# Side-chain changes in a minibinder against y4bC/y4pJ

The target was the uncharacterized protein y4bC/y4pJ from *Sinorhizobium fredii*.

Target sequence: MPNETKRERLRELGALNARPEAVRAPWFRESTFFDPLDLVQVKYEMLRHVQEDGVNKADAAALFGLSRPTYYQAEAAFERDGIAGLLPRTRGPKSAHKLTDEVMQLIEQNQHAGAPLQARSLAELLHSTLGISVHPRSIERAIARKKKR

Starting binder sequence: SLIRLLIRFLIKHSGAKDPGSAEVIGFVRVLFLHVLLTSKEGKEEVKLSEETVEEIKKYLRKNFPKLKKKVEEIVEILEEAQKE

Structure prediction before any mutation:
């Protein structure tokens, strides 16, 4: 069974950075949250840095240990699919199914009787953030299982 | 739980068109993904340390100064999750 640490999960998703030492953005140094091993974080912060801080694209790519072609690929993927676009498309069906099952378990564990989550909104959130396709009926069934007593 | 609070935030703000909102909401999606990836087999949410929460608050306030209301809503979510 694979280790459940973030590093192993990133590897399964194809989102583990092979060159974390090349990330030179200051807020990634000695951070407890910003993780140079996490390619989604690295790419997102690179894109945000250009858009919000006005850094040119070549300088931003270099600051995050990436190439200018990688910048344009990430920009297009983000424009097309948001955060989900920053995950590799070539994930195997096994990895996608495992992530879906784990997310569904977390949803079941975090459901509150007095403030139900809308299944269609949650399905849309999972798709836009993780690239997971889950029919709202599956979410409804998972939520219904938690309502027993 | 932080996951539930983040889900509610993201659903509430999914249609926001304000300048800069997409970036703040994008960061919250990054945070949501981080929490999912650090959770053990999707069974229990791993709590963020106080050090990590303070680092995120500092980052948000520094990088989104024109979006104070949304930033403080996220800060409140982080603080509420710590009480649990």
């Amino acid at each position: 069974m694979p280790n459940e640490t973030k590093r192993e999960r990133l590897r399964e998703l194809g989102a583990l950075n092979a060159r974390p030492e090349a990330v030179r953005a200051p807020w990634f140094r000695e951070s407890t949250f910003f993780d140079p091993l996490d390619l989604v974080q690295v790419k997102y912060e690179m894109l945000r840095h250009v858009q919000e801080d006005g850094v040119n694209k070549a300088d931003a790519a270099a600051l995050f240990g990436l190439s200018r072609p990688t910048y344009y690929q990430a920009e297009a993927a983000f424009e097309r699919d948001g955060i989900a676009g920053l995950l590799p498309r070539t994930r195997g069906p096994k990895s996608a199914h495992k992530l879906t099952d784990e997310v569904m378990q977390l949803i079941e564990q975090n459901q509150h009787a007095g403030a139900p989550l809308q299944a269609r909104s949650l399905a849309e959130l999972l798709h836009s953030t993780l690239g997971i396709s889950v029919h709202p009926r599956s979410i409804e069934r998972a939520i219904a299982r938690k309502k027993k007593r | 739980s932080l996951i539930r609070l983040l889900i509610r935030f993201l659903i509430k703000h999914s249609g926001a068109k304000d300048p800069g909102s997409a970036e703040v909401i994008g960061f919250v999606r990054v945070l949501f993904l981080h929490v999912l990836l650090t959770s053990k087999e999707g069974k229990e949410e791993v709590k963020l340390s106080e050090e990590t929460v303070e680092e995120i608050k500092k980052y948000l306030r520094k990088n989104f100064p024109k979006l104070k209301k949304k930033v403080e809503e996220i800060v409140e979510i982080l603080e509420e999750a710590q009480k649990e």

All structures and outcomes described here were computed, not measured.

## 1. Glu23→Met

Glu23, in the binder's second helix, lay against target Gln51 and the like-charged Glu52. It seemed that Glu23→Met left predicted affinity higher, and the variant became the parent for the next step. Methionine kept a backbone hydrogen bond to target Tyr44 and settled among Tyr44, Arg48, Gln51 and Phe78. It probably relieved charge repulsion while giving this partly aromatic pocket a nonpolar partner.

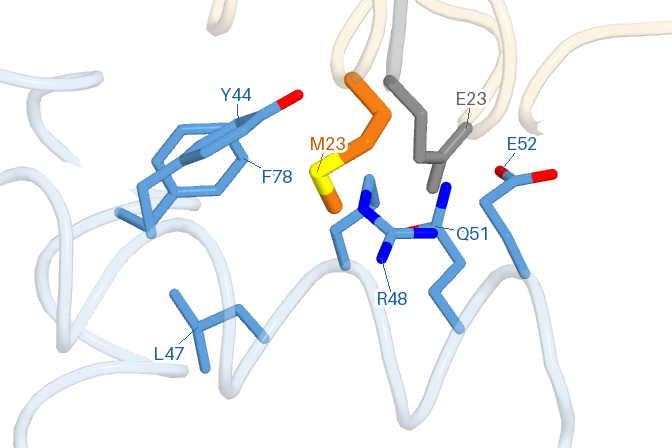
Glu23→Met, with the old side chain in gray, the new in orange, and target Tyr44, Leu47, Arg48, Gln51, Glu52 and Phe78 in blue. Dashes in these pictures mark polar contacts in a single prediction; only those that persist from model to model count as bonds in the text.

## 2. Phe32→Leu

Binder Phe32, also in helix 2, rested on target Leu125 and Thr129. With Phe32→Leu, the modelled complex seemed slightly more loosely bound, and the parent was kept. Leucine retained Thr129 but lost Leu125, suggesting that the larger ring spanned this surface better.

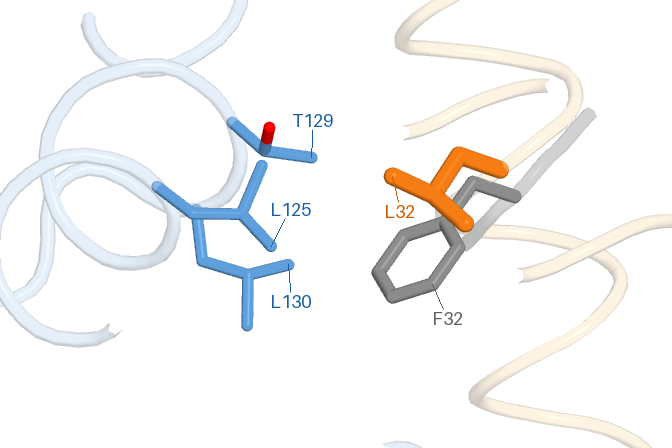
Phe32→Leu beside target Leu125, Thr129 and Leu130.

## 3. Ile7→Met

In binder helix 1, Ile7 touched target Leu125. Were the binder to take on Ile7→Met, the prediction ran, binding would improve slightly, so the change was carried forward. Methionine additionally reached target Ile107 and Leu122, and its longer, flexible chain may have fitted this hydrophobic patch a little better.

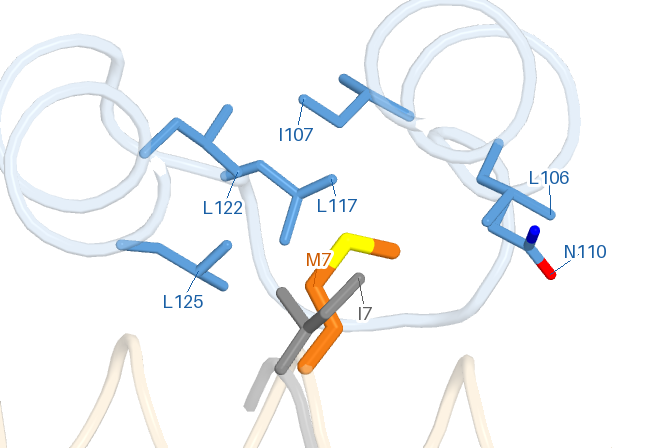
Ile7→Met among target Leu106, Ile107, Asn110, Leu117, Leu122 and Leu125.

## 4. His34→Glu

His34, in binder helix 2, hydrogen-bonded to target Lys6 and touched Phe33. The His34→Glu variant was predicted to perform on par with the parent and was not retained. Glutamate formed a salt bridge with target Lys6 and a hydrogen bond to Gln41, but repulsion from nearby Asp38 may have offset these gains.

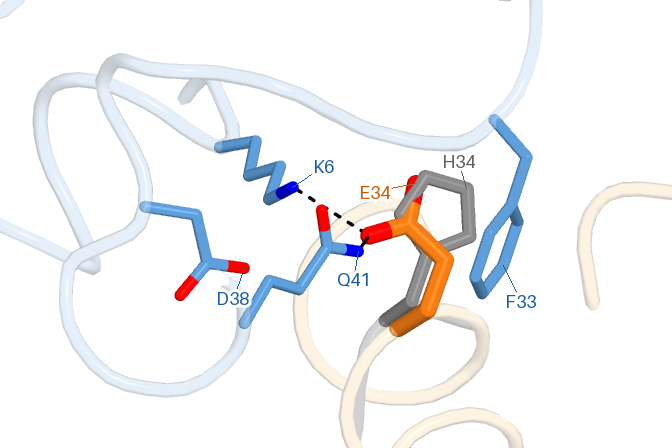
His34→Glu with target Lys6, Phe33, Asp38 and Gln41.

## 5. Ala22→Lys and Arg29→Gln

In binder helix 2, Ala22 grazed target Phe78, while Arg29 met Ile83, Ser128 and Thr129 and formed a salt bridge with Glu124. Together, Ala22→Lys and Arg29→Gln rendered predicted binding neither stronger nor weaker, and the parent stood. Lysine paired with target Glu79; glutamine gave up Glu124 but hydrogen-bonded to Ser128, Thr129 and the Ile83 backbone. Gains and losses may have balanced, although neither change was tested alone.

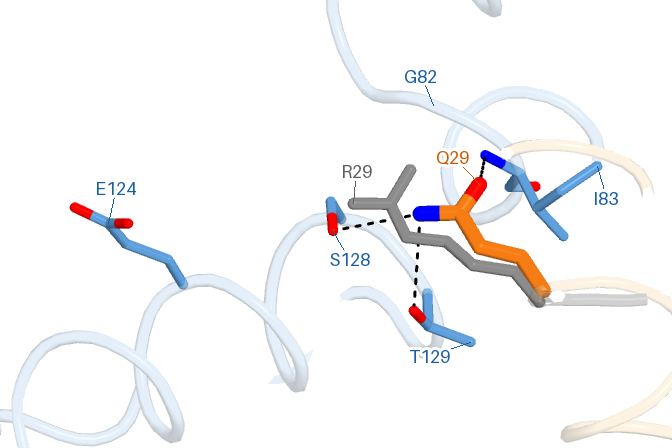
Arg29→Gln with target Gly82, Ile83, Glu124, Ser128 and Thr129.

## 6. Gly26→Ala

Gly26, in binder helix 2, scarcely reached target Tyr44, Phe78 and Ile83. Compared with the parent, Gly26→Ala was computed to be equivalent and was set aside. The added methyl group sat against those same residues, so there was apparently room for it but little to gain.

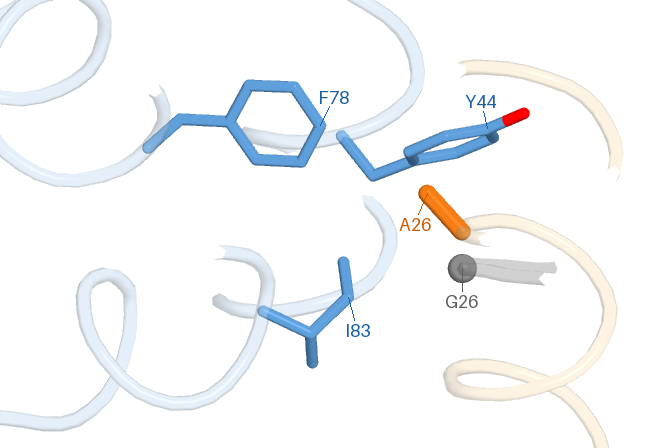
Gly26→Ala facing target Tyr44, Phe78 and Ile83.

## 7. Leu10→Tyr and Ser14→Gln

Binder Leu10, in helix 1, touched target Leu125, and Ser14, in the following loop, hydrogen-bonded to target Glu124. Leu10→Tyr with Ser14→Gln appeared to leave predicted affinity lower, and the pair was dropped. Tyrosine kept Leu125 and bonded to Glu124, glutamine turned to target Ser121, and binder Arg29 lost its salt bridge. Rearrangement around Glu124 may have been costly, but neither change could be blamed individually.

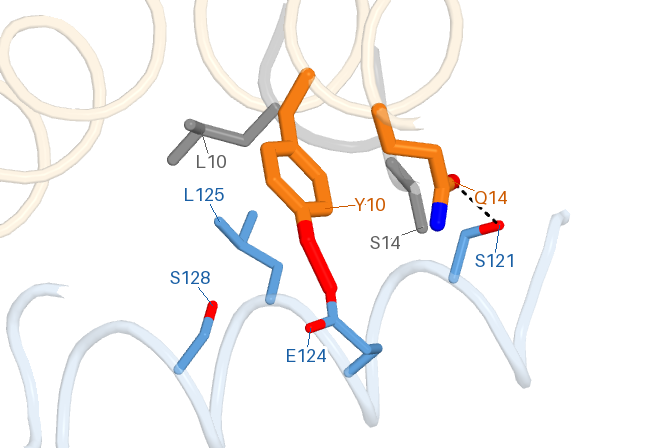
Leu10→Tyr and Ser14→Gln near target Ser121, Glu124, Leu125 and Ser128.

## 8. Glu72→Lys

Glu72, in binder helix 4, had no lasting contact with the target. With Glu72→Lys, the modelled complex seemed just as tightly bound, and the parent remained. Lysine also stayed clear of the target, which probably explained why reversing the charge mattered so little.

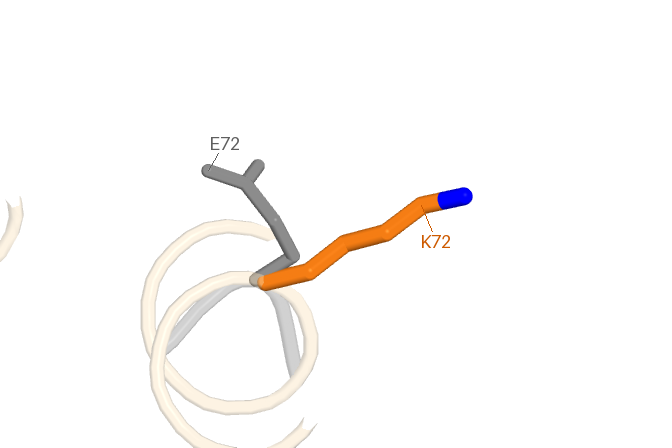
Glu72→Lys, with no target residue close enough to draw.

## 9. Pro19→His

Pro19, early in binder helix 2, hydrogen-bonded through its backbone to target Gln51. Adopting Pro19→His was expected to bring no change in binding, and proline stayed. Histidine made no persistent target contact, suggesting that the bond contributed little.

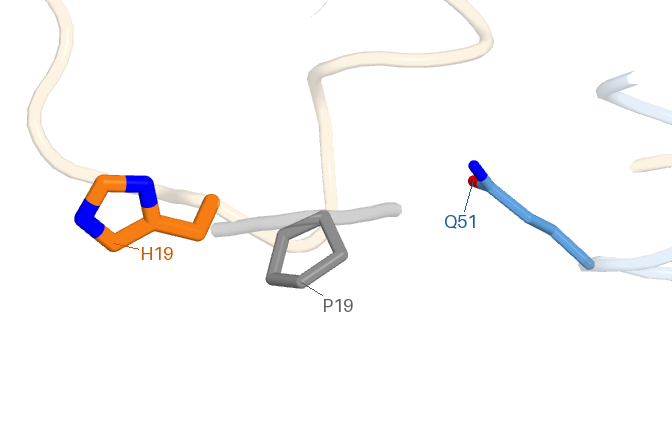
Pro19→His near target Gln51.

## 10. Arg4→Lys

Arg4, in binder helix 1, lay against target Asn110 and Ala113. The Arg4→Lys variant matched the parent in predicted binding and was not pursued. Lysine preserved the charge and the Asn110 contact, and the loss of Ala113 was apparently unimportant.

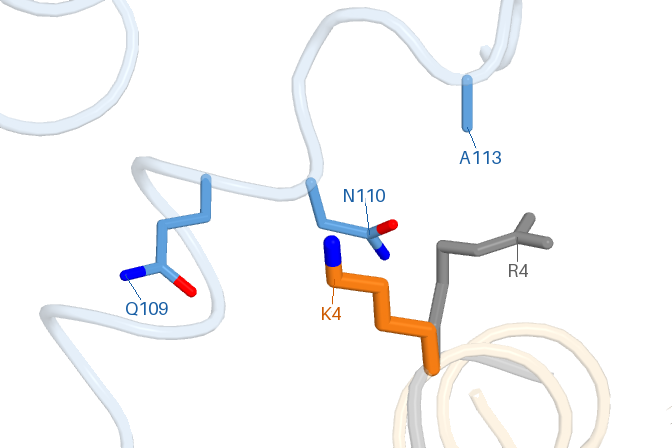
Arg4→Lys beside target Gln109, Asn110 and Ala113.

## 11. Asn63→Asp

Asn63, in binder helix 3, touched and hydrogen-bonded to target Arg48. Asn63→Asp made the binder neither more nor less potent in the predictions, so it was left out. Aspartate formed a salt bridge with Arg48, but the neighbouring negative charge of target Asp53 may have cancelled the benefit.

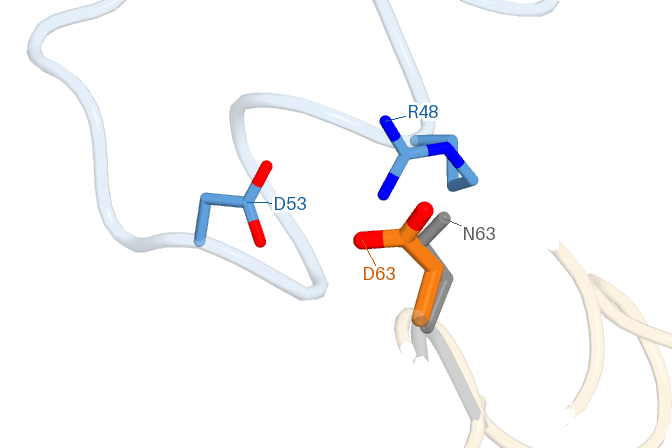
Asn63→Asp with target Arg48 and Asp53.

## 12. Glu41→Asp

The binder's loop residue Glu41 sat near the like-charged target Glu102. Relative to the parent, Glu41→Asp was computed to bind slightly worse and was discarded. Aspartate remained near Glu102 and gained a salt bridge with target Arg9, so local contacts did not explain the decline. Elsewhere, binder Ser14 and Arg29 lost their links to target Glu124, which may have contributed.

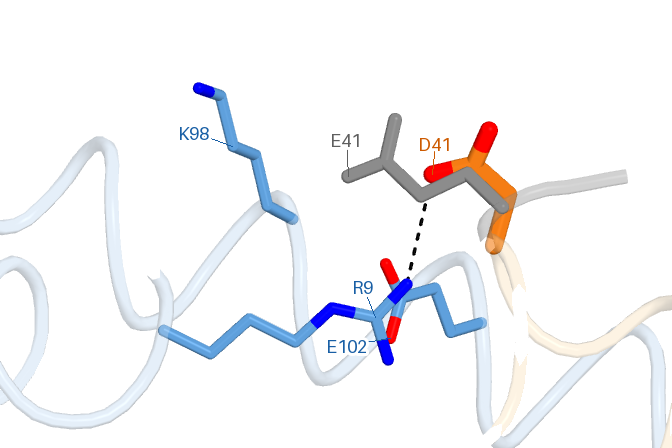
Glu41→Asp with target Arg9, Lys98 and Glu102.

## 13. Leu37→Ile

Leu37, in binder helix 2, nestled against target Arg9, Leu10 and Leu13. It seemed that Leu37→Ile left predicted affinity where it was, and the parent was retained. Isoleucine traded target Leu13 for Lys6, plausibly an even exchange for an equally sized nonpolar side chain.

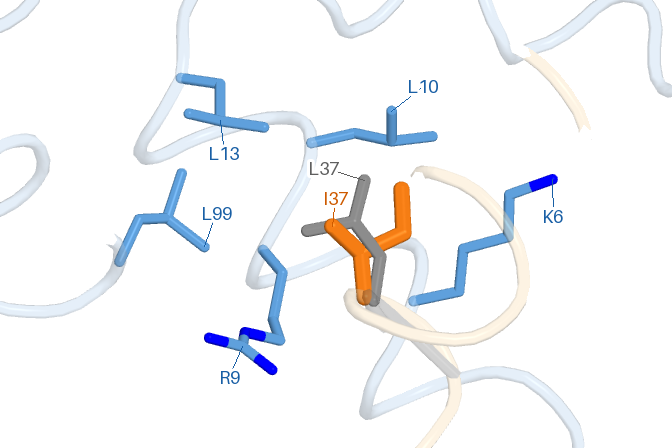
Leu37→Ile among target Lys6, Arg9, Leu10, Leu13 and Leu99.

## 14. Thr38→Ile

Thr38, at the end of binder helix 2, leaned on target Lys6. With Thr38→Ile, the computed complex appeared as tightly bound as before, and threonine was kept. Isoleucine made the same contact, implying that the hydroxyl group was dispensable.

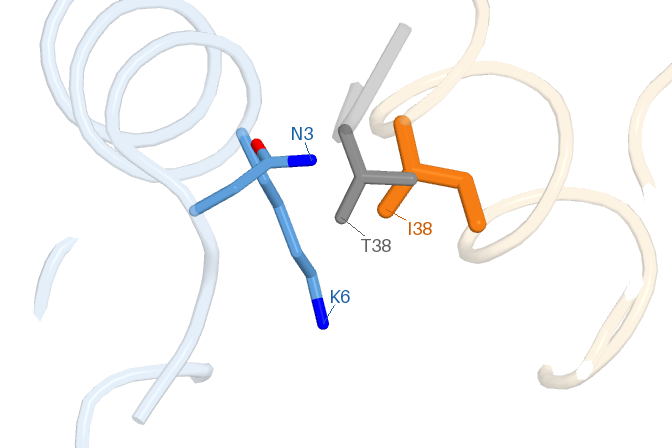
Thr38→Ile beside target Asn3 and Lys6.

## 15. Arg4→Ile and Ser39→Lys

Binder Arg4 touched target Asn110 and Ala113, while Ser39, in the loop after helix 2, hydrogen-bonded through its backbone to target Arg9. Taking on Arg4→Ile and Ser39→Lys was predicted to improve binding slightly, and this variant became the parent. Isoleucine lay against target Leu106 and Asn110, lysine preserved the backbone bond, and binder Met7 and Arg8 gained contacts with Asn110. Closer nonpolar packing along helix 1 was a plausible cause, though this step did not isolate either change.

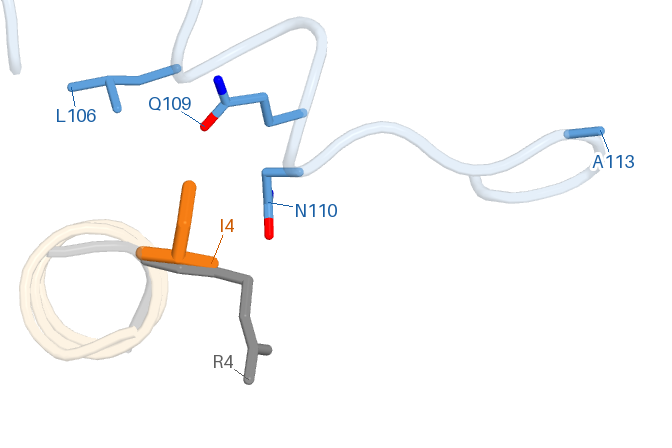
Arg4→Ile with target Leu106, Gln109, Asn110 and Ala113.

## 16. Phe64→Val

Binder Phe64, in the loop after helix 3, rested against target Arg48 and Glu52. The Phe64→Val variant was predicted to perform far worse than the parent and was rejected. Valine held no stable contact with the target, and contacts along binder helix 1 also shifted. The short, branched side chain probably could not replace the broad ring against Arg48.

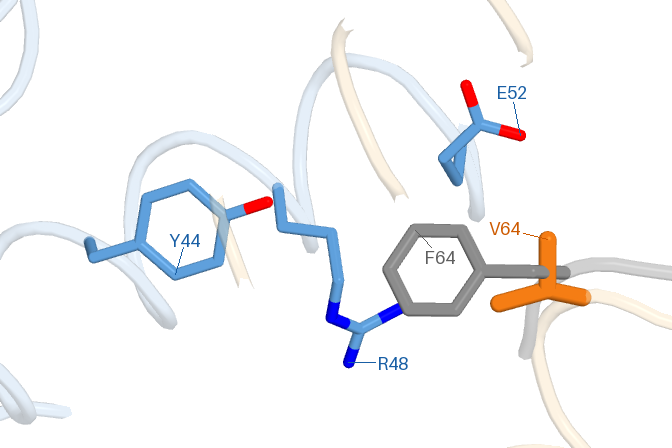
Phe64→Val near target Tyr44, Arg48 and Glu52.

## 17. Met7→Ala and Met23→Phe

Binder Met7 touched target Leu106, Ile107, Asn110 and Leu125, while binder Met23 lay among target Tyr44, Leu47, Arg48, Gln51 and Phe78. Met7→Ala with Met23→Phe rendered predicted binding neither tighter nor looser, and the parent stood. Alanine only brushed target Leu117 and Leu125, whereas phenylalanine kept all the partners of Met23. Either packing at position 7 mattered only modestly or the ring compensated for its loss; the paired changes left this open.

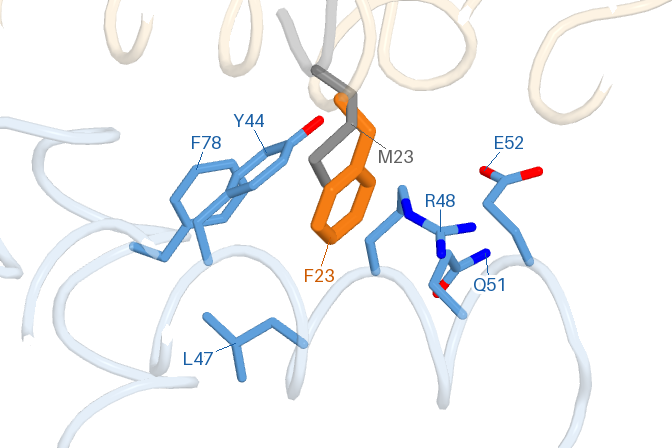
Met23→Phe among target Tyr44, Leu47, Arg48, Gln51, Glu52 and Phe78.

## The final design and the target's preferences

The best design came from step 15 and carried Arg4→Ile, Ile7→Met, Glu23→Met and Ser39→Lys. It was predicted to bind far better than the starting design, with a confidently modelled interface.

Final binder sequence: SLIILLMRFLIKHSGAKDPGSAMVIGFVRVLFLHVLLTKKEGKEEVKLSEETVEEIKKYLRKNFPKLKKKVEEIVEILEEAQKE

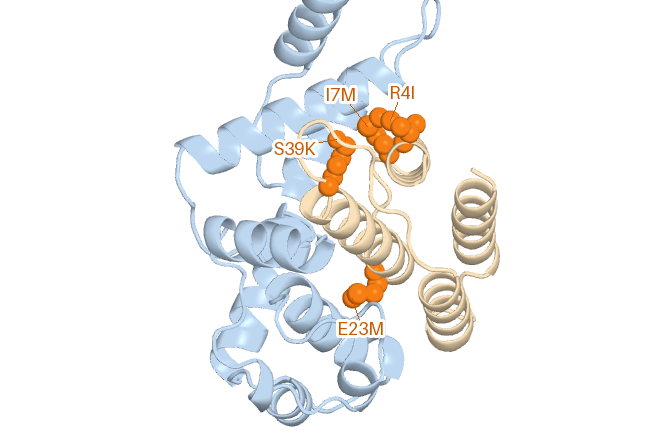
The final complex, with the target in pale blue, the binder in pale orange and the side chains that differ from the start as orange spheres.

The predictions favored large nonpolar side chains at key binder positions. Position 23 preferred methionine to glutamate in the pocket around target Tyr44 and Phe78, and phenylalanine was tolerated there alongside Met7→Ala. Phenylalanine was strongly favored over valine at position 64, against target Arg48, and slightly over leucine at position 32, against target Leu125. On helix 1, small gains came with Met7 and with Ile4, the latter tested only together with Lys39.

Other binder residues supported the modelled interface but were never varied, so their preferences remained unknown. Phe27, Leu31 and Ile56 covered target Phe33, Val30 and Leu33 met target Ile83, and Tyr59 hydrogen-bonded to target Glu45 and Arg48.

The predictions argued against shrinking the binder's rings at positions 32 and 64, or jointly enlarging Leu10 and Ser14 near target Glu124. New salt bridges from binder positions 34, 41 and 63 brought no advantage, and each left an acidic side chain near a target acid. Overall, they favored keeping aromatic contacts and replacing a repelled charge with nonpolar packing over adding charged pairs.